Scientist: The target is a DUF7793 domain-containing protein from Bacteroidota.

Target sequence: MKNTTLHKEVEIIATEVCEAFTIRLRSDGIVHSHTSGEIEFNIESLKKFTIAMGKMVNYQSVPLLLTLDDFAIPPVDARAFWATKDACPYACAEAYLAKTIGHRIIGNVYLKFNKPGRPTRIFTDKEEAIKWLSTFL

Starting minibinder: QLSRAELRRRIRYYSALIEDLEALAEDVAEEAAKSKSGKARAALAMLRKKIAEFKQKKEELEKELAEQ

Predicted structure:
Amino acid sequence: MKNTTLHKEVEIIATEVCEAFTIRLRSDGIVHSHTSGEIEFNIESLKKFTIAMGKMVNYQSVPLLLTLDDFAIPPVDARAFWATKDACPYACAEAYLAKTIGHRIIGNVYLKFNKPGRPTRIFTDKEEAIKWLSTFL
Amino acid sequence: QLSRAELRRRIRYYSALIEDLEALAEDVAEEAAKSKSGKARAALAMLRKKIAEFKQKKEELEKELAEQ
């Protein structure tokens, strides 16, 4: 009998710390980046993130899960830059995990005003975010 | 008790949220005036209420920072 219900826990294959960003490649092929609230970042920081992510995924395009510390907030110009497709060619879709009302506001403003050039959605539940991101694998 | 660094971080956070909400409220106010939509006016009222709440939170943090 073929076992089609093999349940496998997700493992972290690699971790890279890049300024404010802790970038983790998951065994399911999704990249998870966590943003520190204690380290400020700018457009140059995001360019370094993209270089690090590209190396981590062997220059493939993969889904990206984004989480932030409480009280972390991306600067306006960094958000505008990130919305462009060229900011990160290695992110084919992104899910923003917004657990606080403030992060939900930031995410919704981002969607409305910056109009990201890649599929982007806001979630409050990590499992739902992962489920959606998995459709891009 | 929050440290001075944490107070400053939170003040910066609420300042940015207020800016975001004010930008959104300006956009909604323009739409409400143009369309005369009751839905747009209700959304604007909710946004203004949230802005006031965040301004109050920011003010409380600023008072605490000043007392340290």

Every structure and binding outcome here is a computed prediction, not a measurement.

What happens with Y14K and A23K, both in the binder's first helix?

Colleague: Predicted affinity is far lower. In the starting design, binder Y14 rests against target F71, and binder A23 just grazes target F113. The mutant has no reliable pose. Placing charged lysines beside those aromatic rings may be costly, but either edit could be responsible.

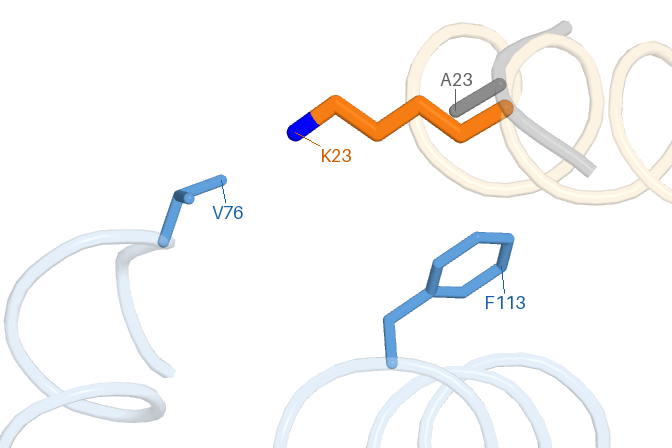
Binder edit A23K near target V76 and F113, with the old side chain in gray, the new one in orange and target residues in blue. Dashes in these pictures mark polar contacts in a single prediction; the text counts only contacts that most of the models share.

Scientist: What about R10Q and D20N, on the same helix?

Colleague: That mutant is much less likely to bind, by the model. Binder R10 originally lies against target F71, while binder D20 forms a salt bridge with target R79 and touches V109. The amides remove both charges, but without a trustworthy pose I can't say which change matters.

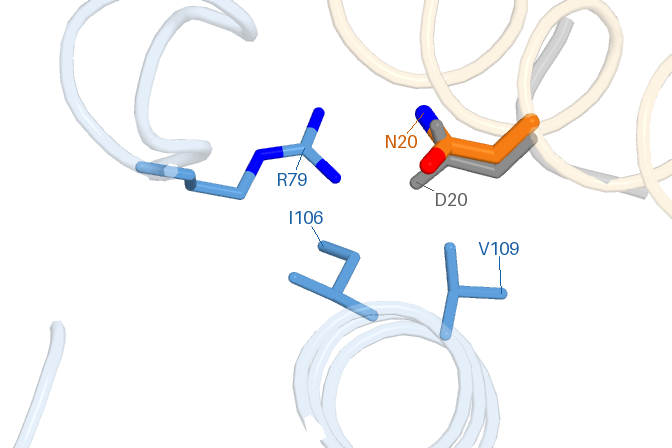
Binder edit D20N, overlaid on the earlier design's pose, with target R79, I106 and V109.

Scientist: And Y13M alone?

Colleague: Predicted affinity drops steeply, so the starting design remains the parent, the one that receives further edits. Binder Y13 sits against target F71 and I73, and with methionine no convincing pose emerges. I infer that a flexible chain replaces the broad aromatic ring poorly, even though it is hydrophobic.

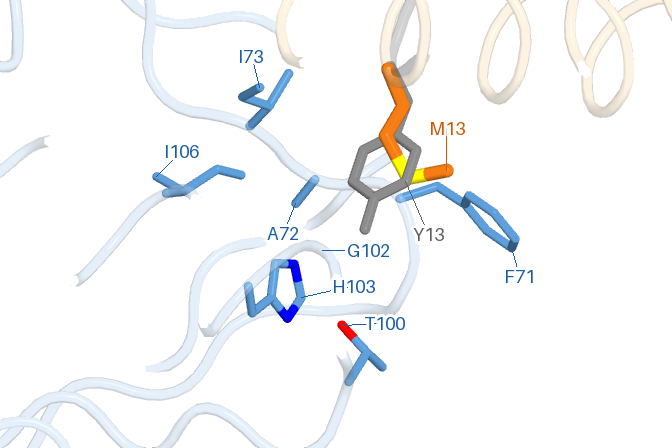
Binder edit Y13M, overlaid on the earlier design's pose, with target residues including F71, A72 and I73.

Scientist: How do A16I and D20V fare together?

Colleague: Predicted affinity is higher, and this mutant becomes the parent. Binder A16 touches target I73, whereas the larger isoleucine also reaches P75. Binder V20 gives up the salt bridge to target R79, keeps V109 and adds I106. Elsewhere, binder R12 settles against target E40, and binder L17 against target I73. Broader nonpolar contact plausibly helps, though neither edit can take the credit alone.

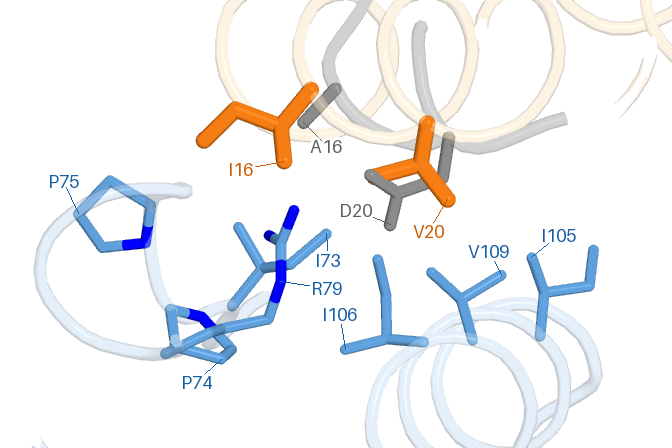
Binder edits D20V and A16I, with target residues including I73, P75, R79, I106 and V109.

Scientist: Suppose that parent takes R12K and L21F.

Colleague: By the model, binding becomes far less likely. The parent's R12 makes a salt bridge with target E40, and its L21 meets target I105. Lysine keeps the charge but has less reach, and phenylalanine may crowd the target helix. Both explanations are tentative, since the mutant can't be placed with confidence.

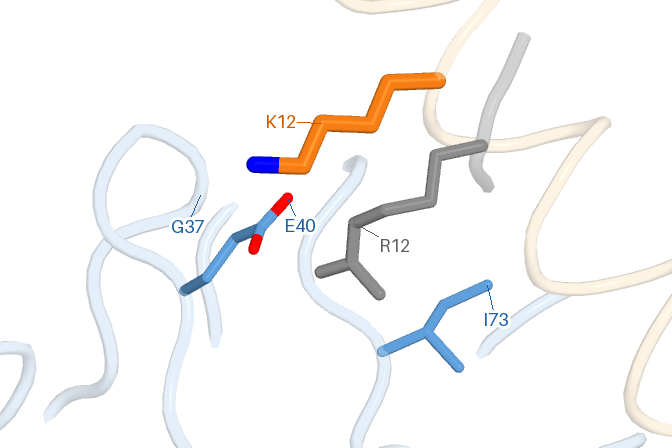
Binder edit R12K, with target G37, E40 and I73.

Scientist: What do R9K and I16Q do?

Colleague: They lower predicted affinity sharply. Binder R9 touches target E38 in the parent, and lysine adds a salt bridge there, plus contacts with target G37 and F71. However, binder Q16 keeps only target I73, losing P75. Binder L17 also loses target I105, and binder L24 loses target K112. Polar glutamine probably suits the nonpolar patch poorly, although its effect isn't isolated.

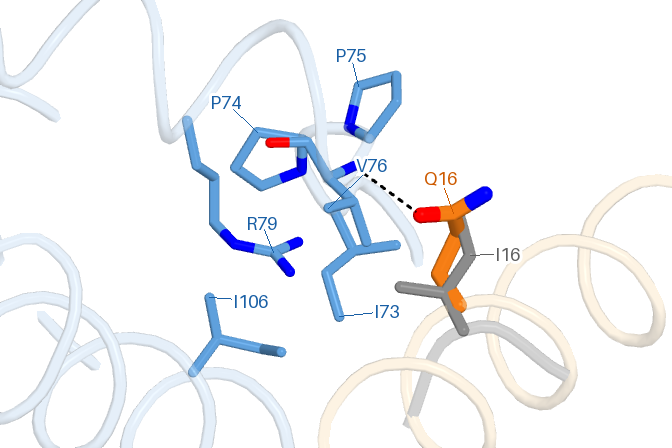
Binder edit I16Q, with target residues including I73, P74 and P75.

Scientist: Farther along the first helix, what about D27G?

Colleague: Predicted affinity is about the same, and the parent stays. Its D27 leans on target F113, while glycine makes no lasting contact, and binder L24 lets go of target K112. Those contacts appear dispensable in this setting.

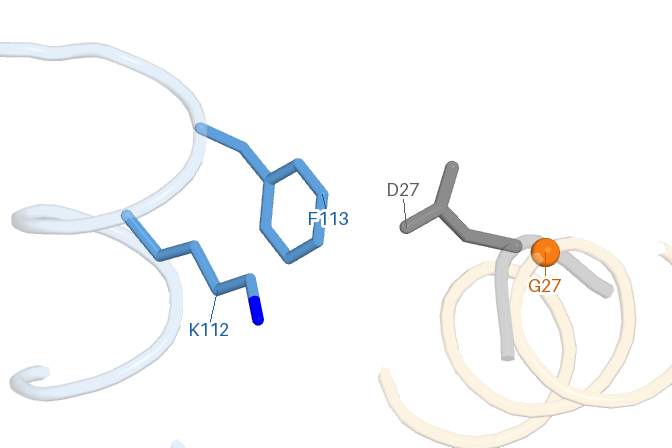
Binder edit D27G, with target K112 and F113.

Scientist: And glycine nearer the middle, V20G?

Colleague: The mutant is more likely to bind, by the model, and becomes the parent. Binder V20 contacts target I106 and V109, whereas glycine only brushes V109. Meanwhile, binder A23 comes to rest on target F113. Glycine usually destabilizes a helix, so my inference is that removing the side chain allows a closer fit that outweighs this cost.

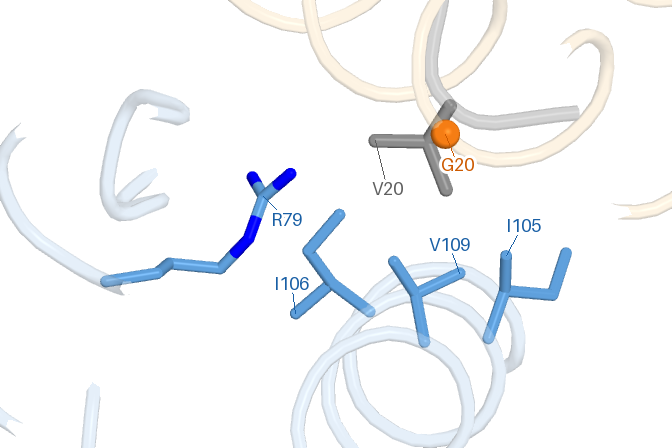
Binder edit V20G, with target R79, I105, I106 and V109.

Scientist: In the binder's second helix, what comes of K50D and E53D?

Colleague: Much lower predicted affinity. Binder K50 skims target I105, and aspartate sits more firmly against it. Binder position 53 has no stable contact either way, and binder L17 loses target I73. A carboxylate beside a hydrophobic side chain may be unfavorable, and aspartate is a poor helix former, but the contacts don't settle the cause.

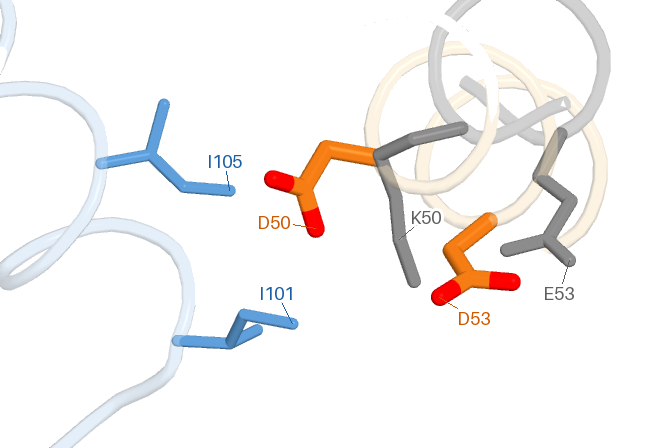
Binder edits K50D and E53D, with target I101 and I105.

Scientist: How about R9H with G20V, which puts the valine back?

Colleague: The model makes binding much less likely. Binder H9 trades arginine's contact with target E38 for G37 and E40, and hydrogen bonds to the target backbone at G37 and F71. Binder V20 regains target I106 and V109, but binder A23 loses target F113, and binder L24 loses target V109 and K112. Binder E6 also ends up near the like-charged target E38. This fits the idea that valine holds the helix away, though histidine may contribute to the decline.

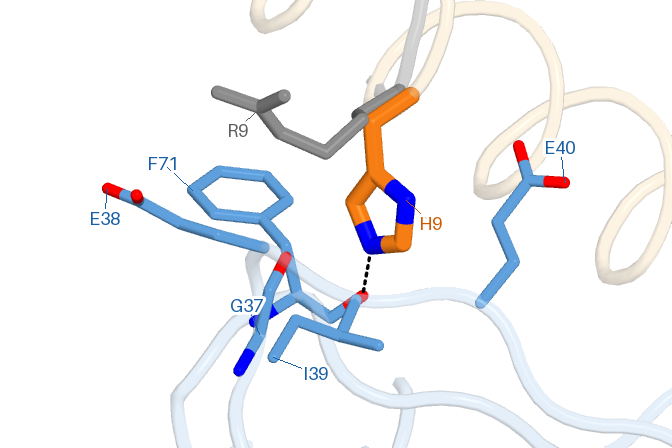
Binder edit R9H, with target residues including G37, E38, E40 and F71.

Scientist: What happens with E6W and R9N, near the binder's N-terminus?

Colleague: Predicted affinity falls a long way. Binder E6 is in faint contact with target F71, and tryptophan finds no steady partner. Binder N9 leaves target E38, hydrogen bonds to the backbone of target G37 and touches F71. The pose shifts: binder A5 and R8 meet target E40, R8 through a salt bridge, while binder R12 stops packing there and binder I16 loses target I73 and P75. The new contacts apparently don't repay those losses.

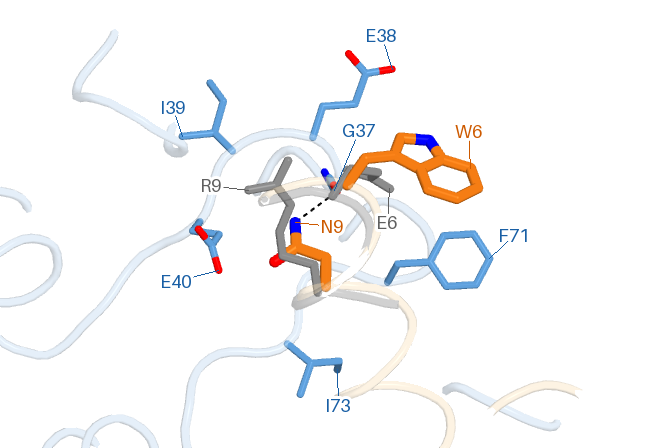
Binder edits R9N and E6W, with the old binder overlaid on the new pose near target G37, E38, E40 and F71.

Scientist: And R12L with L17I?

Colleague: This mutant is far less likely to bind, by the model, and has no dependable pose. In the parent, R12 pairs with target E40, and binder L17 nestles among target I73, G102, I105 and I106. Leucine can't form the salt bridge, and isoleucine branches closer to the backbone, so either lost charge or altered shape could explain it.

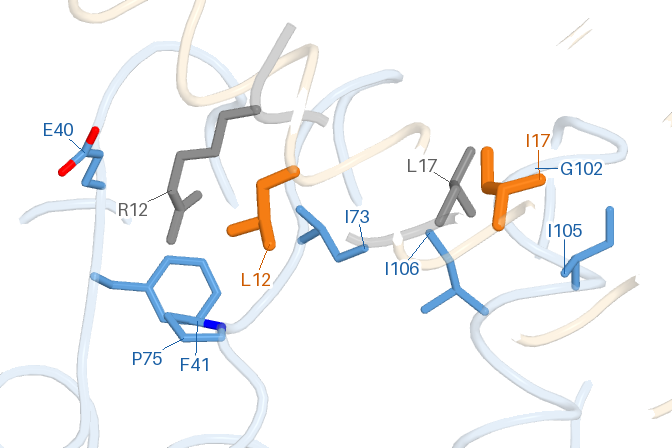
Binder edits L17I and R12L, with target residues including E40, I73, G102, I105 and I106.

Scientist: What do Y13F and L21A give?

Colleague: Higher predicted affinity, and both edits pass into the new parent. Binder F13 sheds the hydroxyl, keeps target F71 and I73, and adds A72. Binder L21 presses on target I105, whereas alanine only grazes I105 and V109. In the second helix, binder K50 and F54 gain target I101, although binder L17 loses target I73. The ring may seat better, or the smaller residue may let the second helix approach; the two effects aren't separated.

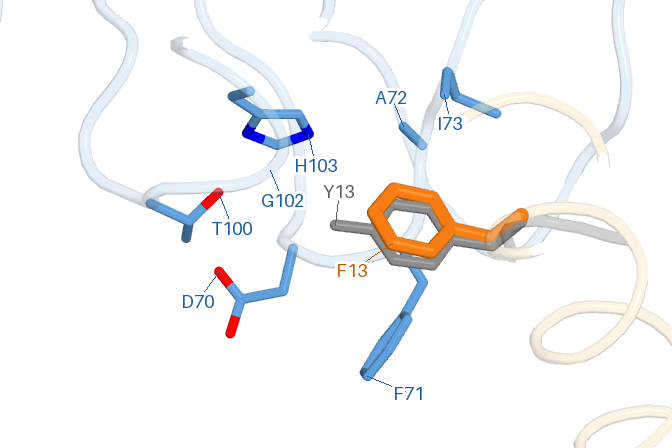
Binder edit Y13F, with target residues including F71, A72 and I73.

Scientist: From there, how do L17V and L24M compare?

Colleague: Predicted affinity is lower than the parent's. Binder L17 touches target G102 and I105, but the shorter valine reaches only G102. Binder M24 keeps leucine's contacts with target V109, K112 and F113 and adds N108. Binder R9 gains a hydrogen bond to the backbone of target G37, while binder F13 loses target A72. I suspect the lost reach at position 17, though this pair alone can't establish that.

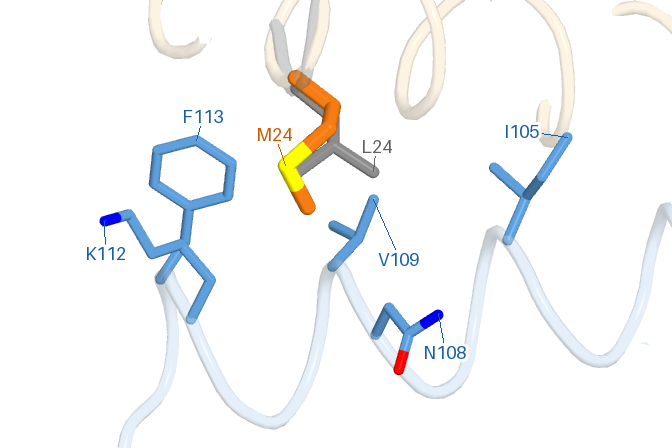
Binder edit L24M, with target I105, N108, V109, K112 and F113.

Scientist: What about A23Q?

Colleague: By the model, binding is about as likely as before, so the parent keeps alanine. Both side chains lie against target F113. There seems to be room for glutamine, but its amide finds no new partner.

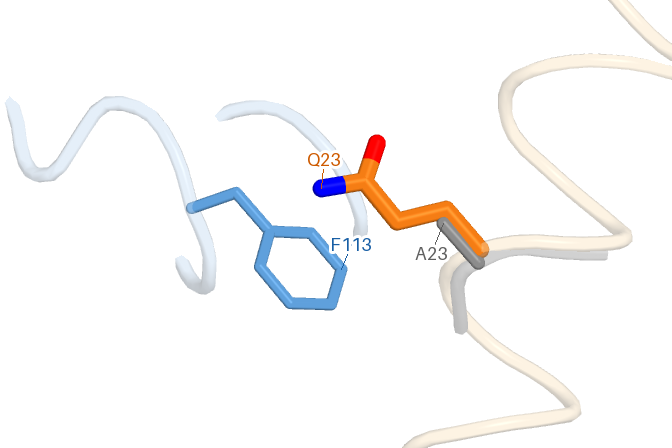
Binder edit A23Q, with target F113.

Scientist: And L24M paired with K57L, in the second helix?

Colleague: Predicted affinity is essentially unchanged, and neither edit is kept. Binder M24 again adds target N108 to V109, K112 and F113, while binder position 57 makes no persistent contact as lysine or leucine. Methionine therefore looks tolerated, which points toward L17V as the likelier cause of the earlier decline.

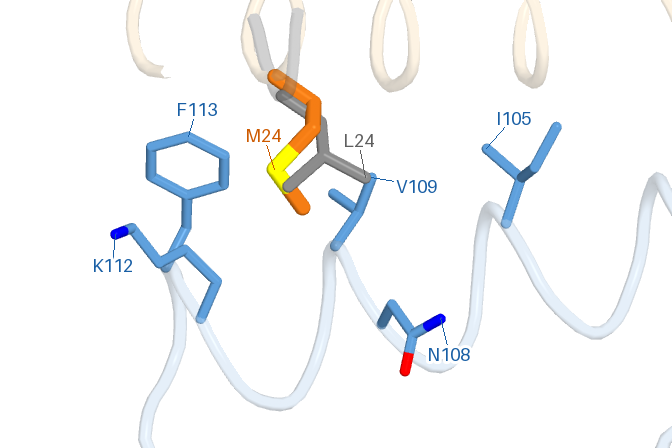
Binder edit L24M, beside target I105, N108, V109, K112 and F113.

Scientist: Which design comes out best overall?

Colleague: The current parent, which differs from the start by Y13F, A16I, D20G and L21A. Its predicted affinity is far higher than the starting design's, and its interface is modelled with confidence.

Final sequence: QLSRAELRRRIRFYSILIEGAEALAEDVAEEAAKSKSGKARAALAMLRKKIAEFKQKKEELEKELAEQ

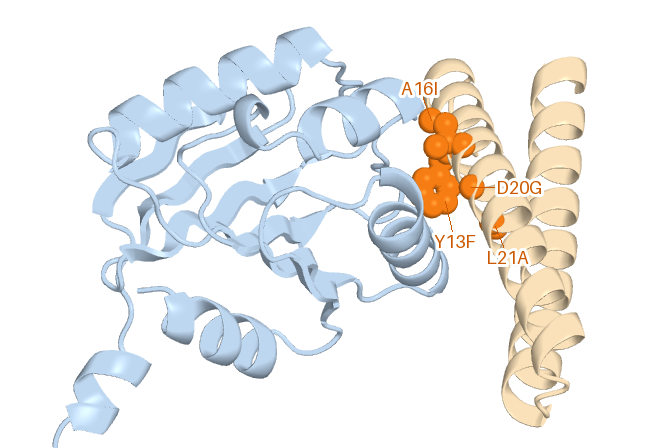
The whole final complex, with the target in pale blue, the binder in pale orange and side chains that differ from the start as orange spheres.

Scientist: So what does this target want from a binder?

Colleague: The predictions favor a largely nonpolar helix face with large and small side chains in particular places. Against the target's loop, they favor an aromatic ring at binder position 13, meeting target F71, A72 and I73, and isoleucine at binder position 16, spanning target I73 and P75. Binder R10 and Y14 also cover target F71, and binder R12 supplies a salt bridge to target E40.

Against the target's helix, they favor leucine at binder position 17, reaching target G102 and I105, and leucine or methionine at binder position 24, covering target V109, K112 and F113. Between those, small residues do well: glycine at 20 beats valine directly, while alanine at 21 is supported only alongside Y13F. Binder L47, K50 and F54 add cover over target I101 and I105. Binder positions 23 and 27 show some latitude.

The predictions argue against replacing the ring at 13 with methionine or restoring valine at 20. With less certainty, because the edits come in pairs, they also disfavor a polar residue at 16, beta-branching at 17, aspartates at 50 and 53, and replacing binder R9, R10, R12 or Y14. Extra hydrogen bonds or salt bridges around target G37 and E38 don't rescue predicted affinity in mutants that lose packing elsewhere.